Nanobody variants against the deacylase YbaK

The starting design is a 125-residue nanobody modelled against Cys-tRNA(Pro)/Cys-tRNA(Cys) deacylase YbaK from Planctomycetota. Nothing here has been assayed: all structures and effects on binding are computed.

Target sequence: MKIQEYLEQHGVSYQRHEHAPAYTAQEVAAEEHVSGNMLAKGVLVKADEDFVLCVLPASFKLDMEKVGQALKARRVRLADENELARCFPDAEVGAEPPFGSLYNLSTLVDRHLADNAEIVFQSGSHREVIRMHYADYASLVRPQVIDLAVRAC

Starting design: QVQLVESGGGLVQAGGSLRLSCAASGSTSNILWMGWYRQAPGKQRELVAAIDSEGKTDYADSVKGRFTISRGNAKNTVYLQMNSLSVEDTAVYYCAALAYDGGGLGGGLKDHLYWGQGTQVTVSS

Computed backbone of the complex, before any changes:
Amino acid sequence: MKIQEYLEQHGVSYQRHEHAPAYTAQEVAAEEHVSGNMLAKGVLVKADEDFVLCVLPASFKLDMEKVGQALKARRVRLADENELARCFPDAEVGAEPPFGSLYNLSTLVDRHLADNAEIVFQSGSHREVIRMHYADYASLVRPQVIDLAVRAC
Amino acid sequence: QVQLVESGGGLVQAGGSLRLSCAASGSTSNILWMGWYRQAPGKQRELVAAIDSEGKTDYADSVKGRFTISRGNAKNTVYLQMNSLSVEDTAVYYCAALAYDGGGLGGGLKDHLYWGQGTQVTVSS
């Protein structure tokens, strides 16, 4: 199911915007005239035997030690390319929506993302973003909100 | 670490064709996509064409139908075939690659592009 169908099925208000192809967080932020603080990116990790989607602002980097502590995992690693493709079969590589509830993934959200009234994210395409209220996102995804990131330098 | 080397630039008459090549070397097993950007004098760098690890391509609207990106037999080389060139295509063309580096999927997917040094394409009227 595409993210737009999922949001409409749940009666969620959102804005959709198409843009020229963009492959970096900086390019997406520039195309959308938004701060990297409200641009959400998903990082798929494998914590022991489980895949977990970590969602954080584009202006931050994931801290694997914080993720391991939050999950009480012995080992945490990034998912590899094949694992990413299997978890998100309908998304272009690198444009995966940060929606664990749609893709049957447990979701962690960095607390700094939760500070935004609205968030922006790629819809599964390098040409398209969705903008929605964070409260609606959190209501659908029901993430564990924690400190899992450090500001990118 | 990935190094990118472009070739194939030069001077061409309007209506003509050029083929650019980009060879990647170094830690190439984790390249998620490769592509071409260009920067004309006084303009911002723009994406021209991209090809991902699954072979899916995308193009800027200004080059669609005229330019074709393709991948060589080894995944480490991409080509840009440029047909029906016009003066507006004059720019420095840069090869770019997105590779994840084990430091973070977000860092490898969205935060870090590798760039070539660029090759000049000049289209005369």

Numbering runs sequentially along each chain and follows no antibody scheme. The binder uses its framework as well as its three CDR loops. Its W33, L47 and A50 gather around target Y23, its Y37 hydrogen-bonds to target E27, and its L32 lies against target E81 and V93. Salt bridges join binder K56, D58 and D111 to target E92, R127 and K41, respectively. Each mutant is built on and compared with the incumbent, the best design so far, and all mutations are in the binder.

1. L105G removes a CDR3 leucine that has no lasting contact with the target. In the model, this mutant looks like a better binder than the start, and it becomes the incumbent. G105 makes no steady contact either, but binder Y100 now rests on target A79 and hydrogen-bonds to the backbone of target L44. Glycine may let the loop settle more comfortably.

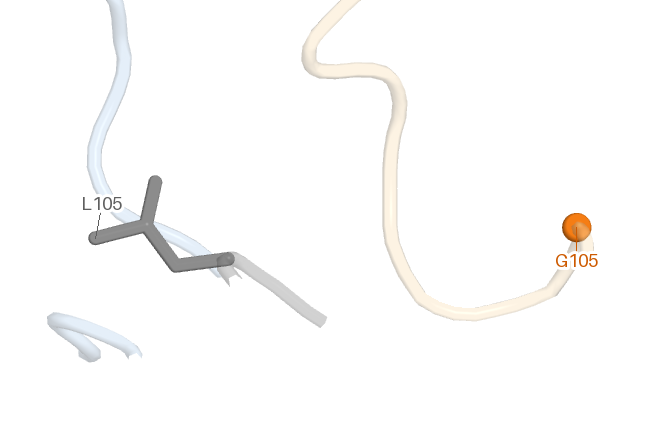
L105G, with no target residue near enough to draw; close-ups show old side chains in gray, new ones in orange and target residues in blue. These views use one predicted model apiece and draw its polar contacts as dashes; the discussion ignores those that don't recur across predictions.

2. E54R reverses the charge of a CDR2 residue lying against target V93. When it is introduced, predicted binding improves, and the mutation is carried forward. In a shifted pose, R54 contacts target A85 and V93 and hydrogen-bonds to the backbone of A91, while binder Y100 reaches target L84. Arginine probably suits this spot because its long stem covers nonpolar surface while its tip donates a hydrogen bond.

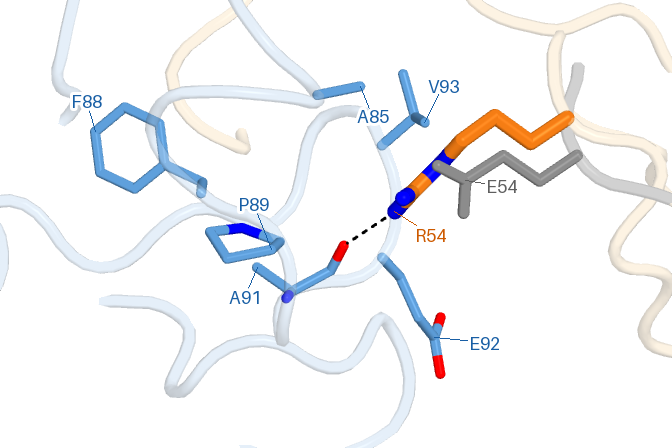
E54R beside target A85, A91 and V93.

3. R54G+G107Y+D111L removes that arginine, enlarges a glycine that grazes target K41, and replaces the aspartate paired with K41. Where these mutations are made, predicted affinity falls steeply. The model finds no reliable pose, so no new contacts can be read. Losing two polar anchors together is a plausible cause.

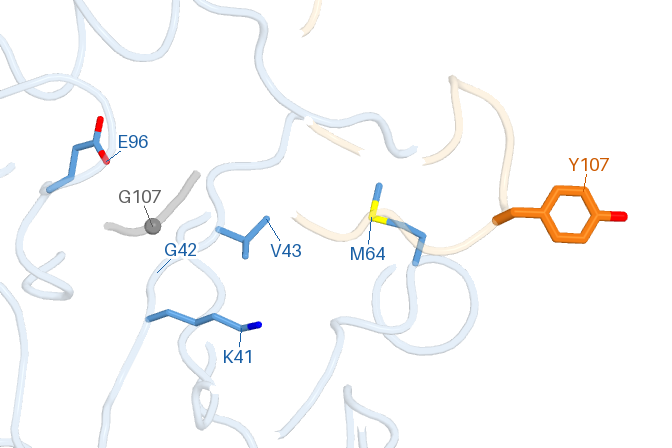
G107Y overlaid on the incumbent's pose, near target K41, V43 and M64.

4. D52I+R54W+L109Y changes two CDR2 residues that lie on target V93, along with a leucine that brushes target K41. The predicted binding outlook is strongly negative. The mutant cannot be placed with confidence. Bulky replacements may crowd the V93 patch, though no single mutation can be blamed.

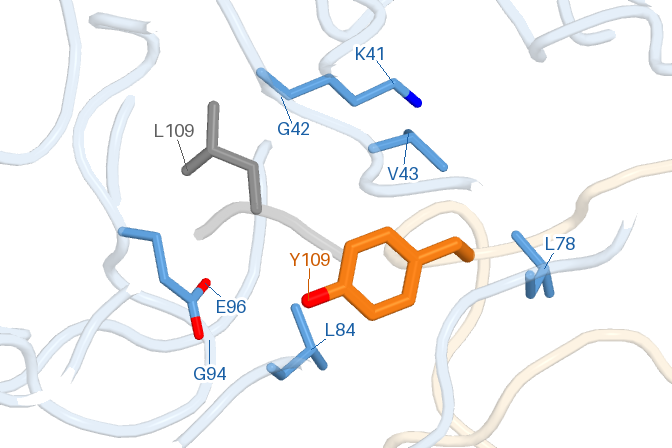
L109Y overlaid on the incumbent's pose, near target K41, V43 and L78.

5. D52I+D101L+L109T replaces an aspartate resting on target V93 and two CDR3 residues in marginal contact with target L78 and K41. This mutant is predicted to be a far worse binder than the incumbent, and its pose is unresolved. It shares D52I with the previous mutant, which casts suspicion on that mutation without isolating it.

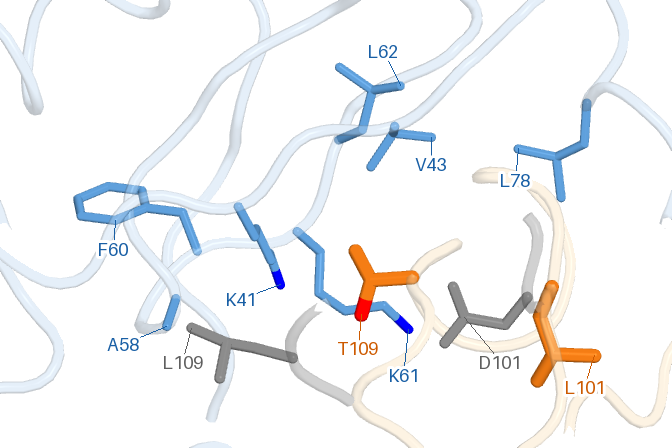
L109T and D101L overlaid on the incumbent's pose, near target K41, L62 and L78.

6. S53K replaces a serine that sits against target E81 and hydrogen-bonds to it. When it enters the incumbent, modelled binding declines. K53 forms a salt bridge with E81, and binder Y100 gains contacts with target A79 and D80, so the contacts do not explain the loss. Perhaps an exposed, flexible ion pair is worth less than serine's compact hydrogen bond.

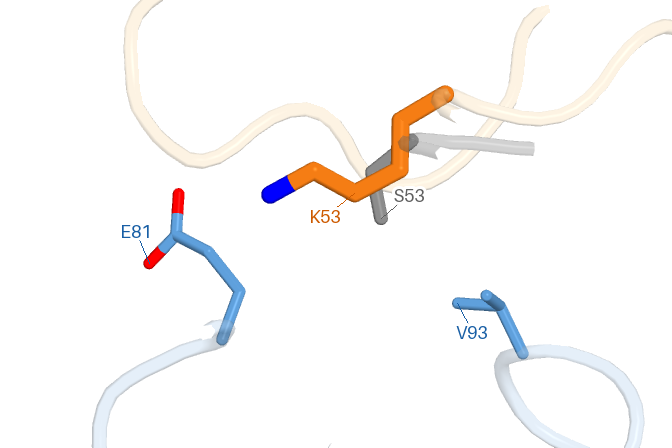
S53K beside target E81 and V93.

7. G103V+G107I+G108N gives side chains to three CDR3 glycines: the first skims target K61 and L62, the second skims K41, and the third has no stable partner. With these mutations, computed affinity is roughly preserved, and the incumbent stays. The pose shifts and binder W33 gains target T24, but of the new residues only N108 reaches the target, lightly, at L62. The added bulk seems to have little to bind.

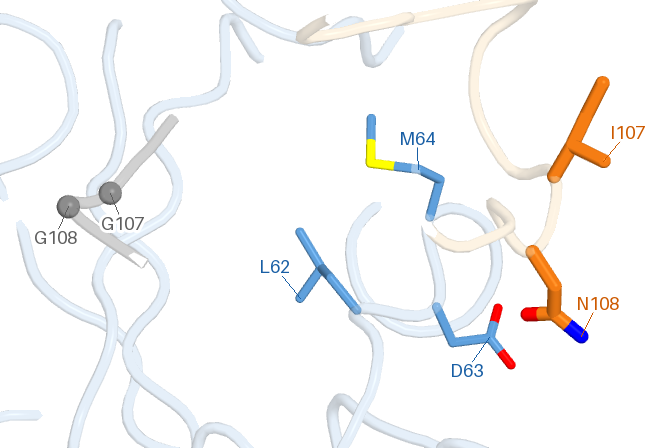
G107I and G108N near target L62, D63 and M64.

8. D52S+Y100R+G107Y alters the aspartate on target V93, the glycine near target K41, and a tyrosine that lies across target V43, L78, A79 and L84 and bonds to the L44 backbone. The computed outlook for binding is sharply negative. S52 only grazes V93, R100 keeps L78 and bonds to the A79 backbone, and Y107 brushes target K61, L62 and V150. Binder W33 gains hydrogen bonds to target H126 and the V93 backbone. Thinner packing may outweigh those gains, but the three effects cannot be separated.

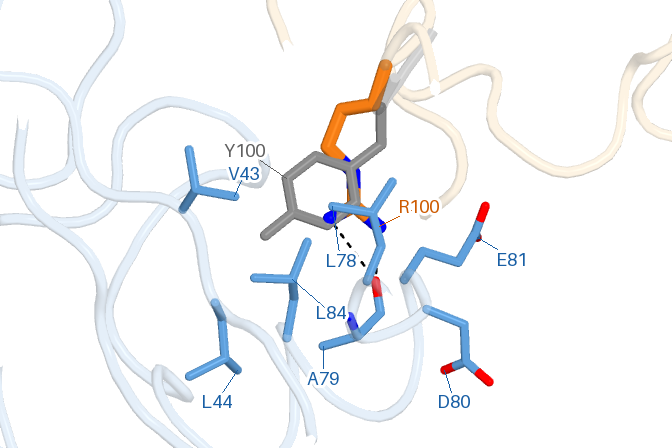
Y100R among target V43, L78, A79 and L84.

9. G103A+G107Y+D111P replaces two glycines at the edge of the interface and the aspartate bridged to target K41. The mutant looks like a much worse binder in the model, which settles on no dependable pose. The missing charge or a stiffer CDR3 could be responsible. G107Y has now appeared in three poor mutants, but never alone.

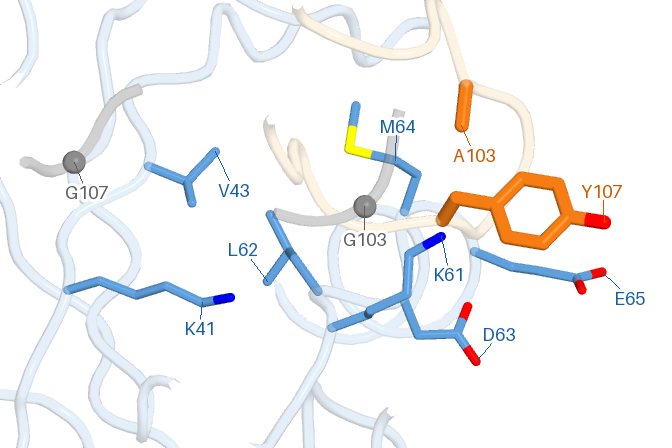
G107Y and G103A overlaid on the incumbent's pose, near target K41, K61 and L62.

10. A50L+D58I+L109N changes the alanine against target Y23, the aspartate that contacts target P21 and pairs with R127, and the leucine near target K41. When these are introduced, predicted binding drops heavily. No trustworthy pose emerges. Isoleucine cannot keep the salt bridge, and leucine may be too large for the space beside Y23.

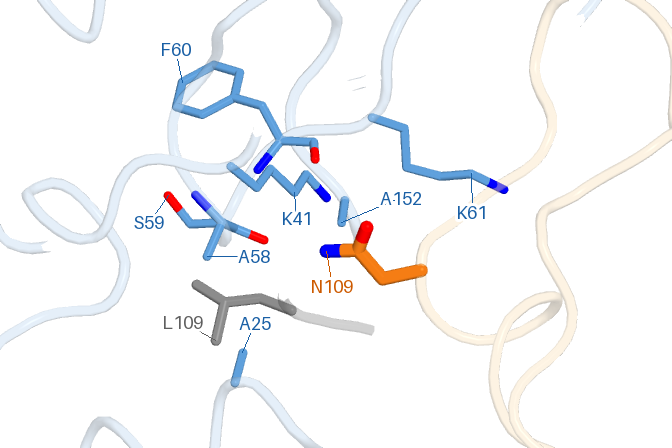
L109N overlaid on the incumbent's pose, near target K41, F60 and K61.

11. R54D+D101N+G102E replaces the arginine spanning target A85, A91 and V93, plus two residues that just reach target L78. Where they are made, expected affinity falls a long way. The pose moves, and none of the new residues holds a contact. Binder D52 loses target V93, and binder Y100 loses its bond to target L44. Aspartate probably fails to stand in for arginine, although the CDR3 mutations may contribute.

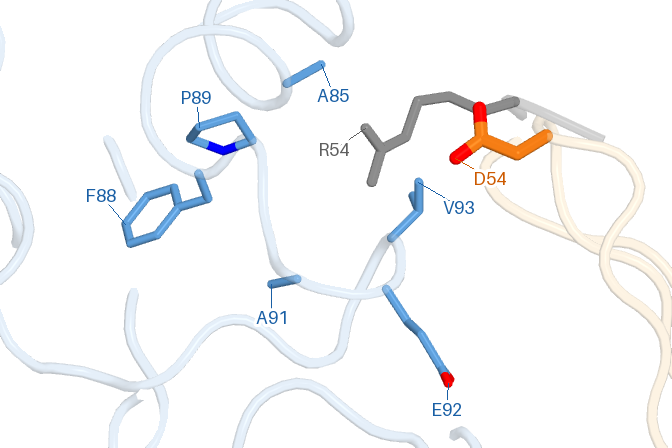
R54D with target A85, A91 and V93.

12. R54I exchanges the same arginine, with its packing and its bond to the target A91 backbone, for a branched nonpolar residue. The modelled binding outlook is negative. In a shifted pose, I54 scarcely reaches target V93, and binder S53 loses its hydrogen bond to target E81. Nonpolar character alone appears insufficient here.

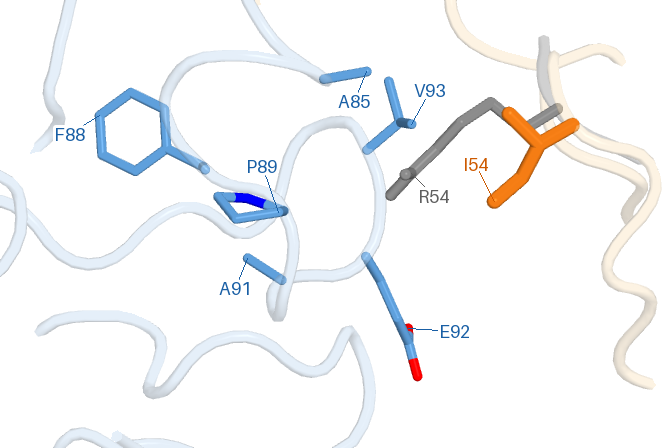
R54I with target A85, A91 and V93.

13. R54G strips away the side chain that meets target A85, A91 and V93. This mutant is predicted to bind far worse than the incumbent. G54 has no persistent contact, and binder D52 also lets go of V93. The larger penalty than with isoleucine suggests that side-chain bulk here helps seat CDR2.

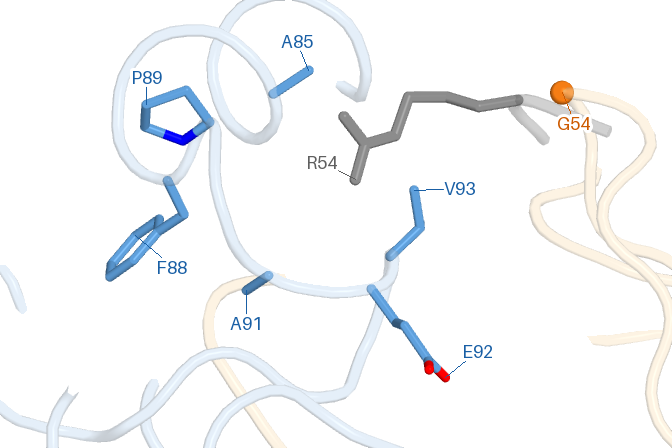
R54G with target A85, A91 and V93.

14. L109G removes the leucine that brushes target K41. When it is introduced, predicted binding holds about steady, and the mutation is not kept. The pose shifts, leaving G109 in faint contact with target V43. Binder N30 meets target D80, and binder G107 forms a backbone-to-backbone hydrogen bond with target L62. The leucine side chain seems dispensable.

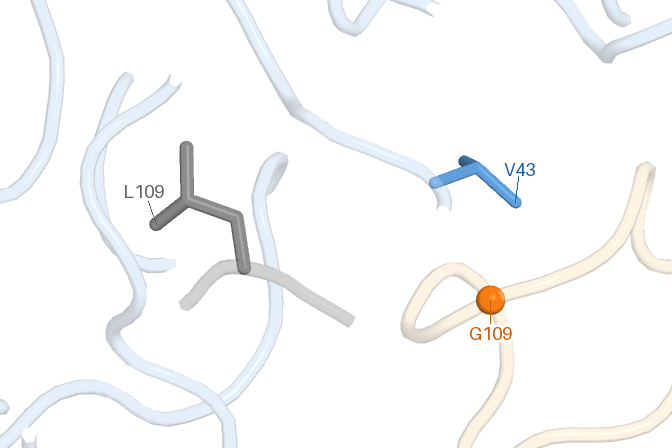
L109G near target V43.

15. Y100R+L109E+K110D replaces the tyrosine on the nonpolar patch around target L78, the leucine near target K41, and a lysine that rests on target T24 in the incumbent. Where these are made, predicted affinity climbs, and the mutant becomes the incumbent. In a shifted pose, D110 forms a salt bridge with target K41, while E109 lies on target M64 and pairs its backbone with that of L62. R100 retains target L78, and binder W33 gains target T24. An acidic stretch plausibly suits the surface around target K41 and K61, but the credit belongs to the set. Y100R also appears in mutant 8, so its value may depend on its companions.

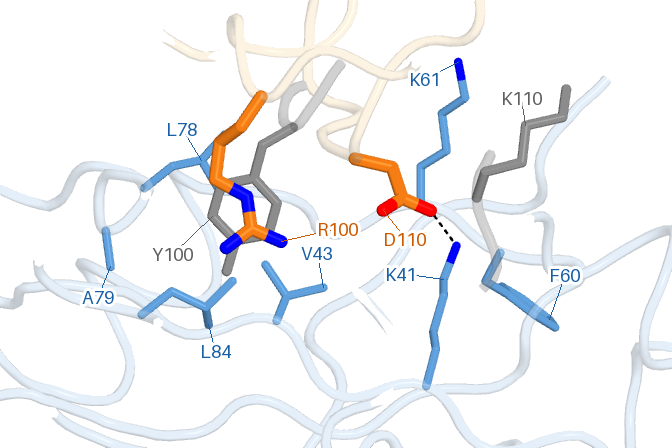
Y100R and K110D with target K41, K61 and L78.

The best design overall is mutant 15, which carries E54R+Y100R+L105G+L109E+K110D. It is predicted to bind far better than the start, with moderate confidence in the modelled interface.

Final design: QVQLVESGGGLVQAGGSLRLSCAASGSTSNILWMGWYRQAPGKQRELVAAIDSRGKTDYADSVKGRFTISRGNAKNTVYLQMNSLSVEDTAVYYCAALARDGGGGGGGEDDHLYWGQGTQVTVSS

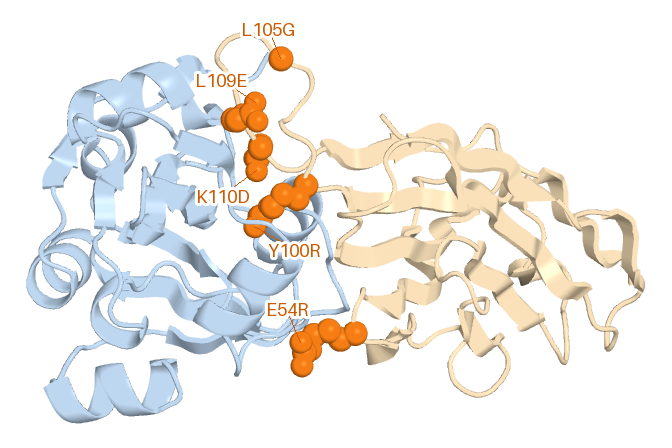
The final complex, with the target in pale blue, the binder in pale orange and side chains that differ from the start as orange spheres.

The predictions favor a binder that surrounds target Y23 with nonpolar residues (W33, L47, A50), offers target E27 a hydrogen bond from Y37, and meets target E92 and R127 with opposite charges (K56, D58). These contacts are present in both the starting and final designs, though none is tested alone. Around target E81 and V93, the predictions favor serine over lysine at binder position 53 and, most clearly, arginine at 54, although its only remaining contact in the final pose is V93. In CDR3 they favor glycine at 105, an acidic partner for target K41, backbone pairing with target L62, and a side chain at 100 long enough to lie on target L78. They disfavor shortening R54 and, on the weaker evidence of combined mutations, replacing binder D52, D58 or D111 or placing tyrosine at 107.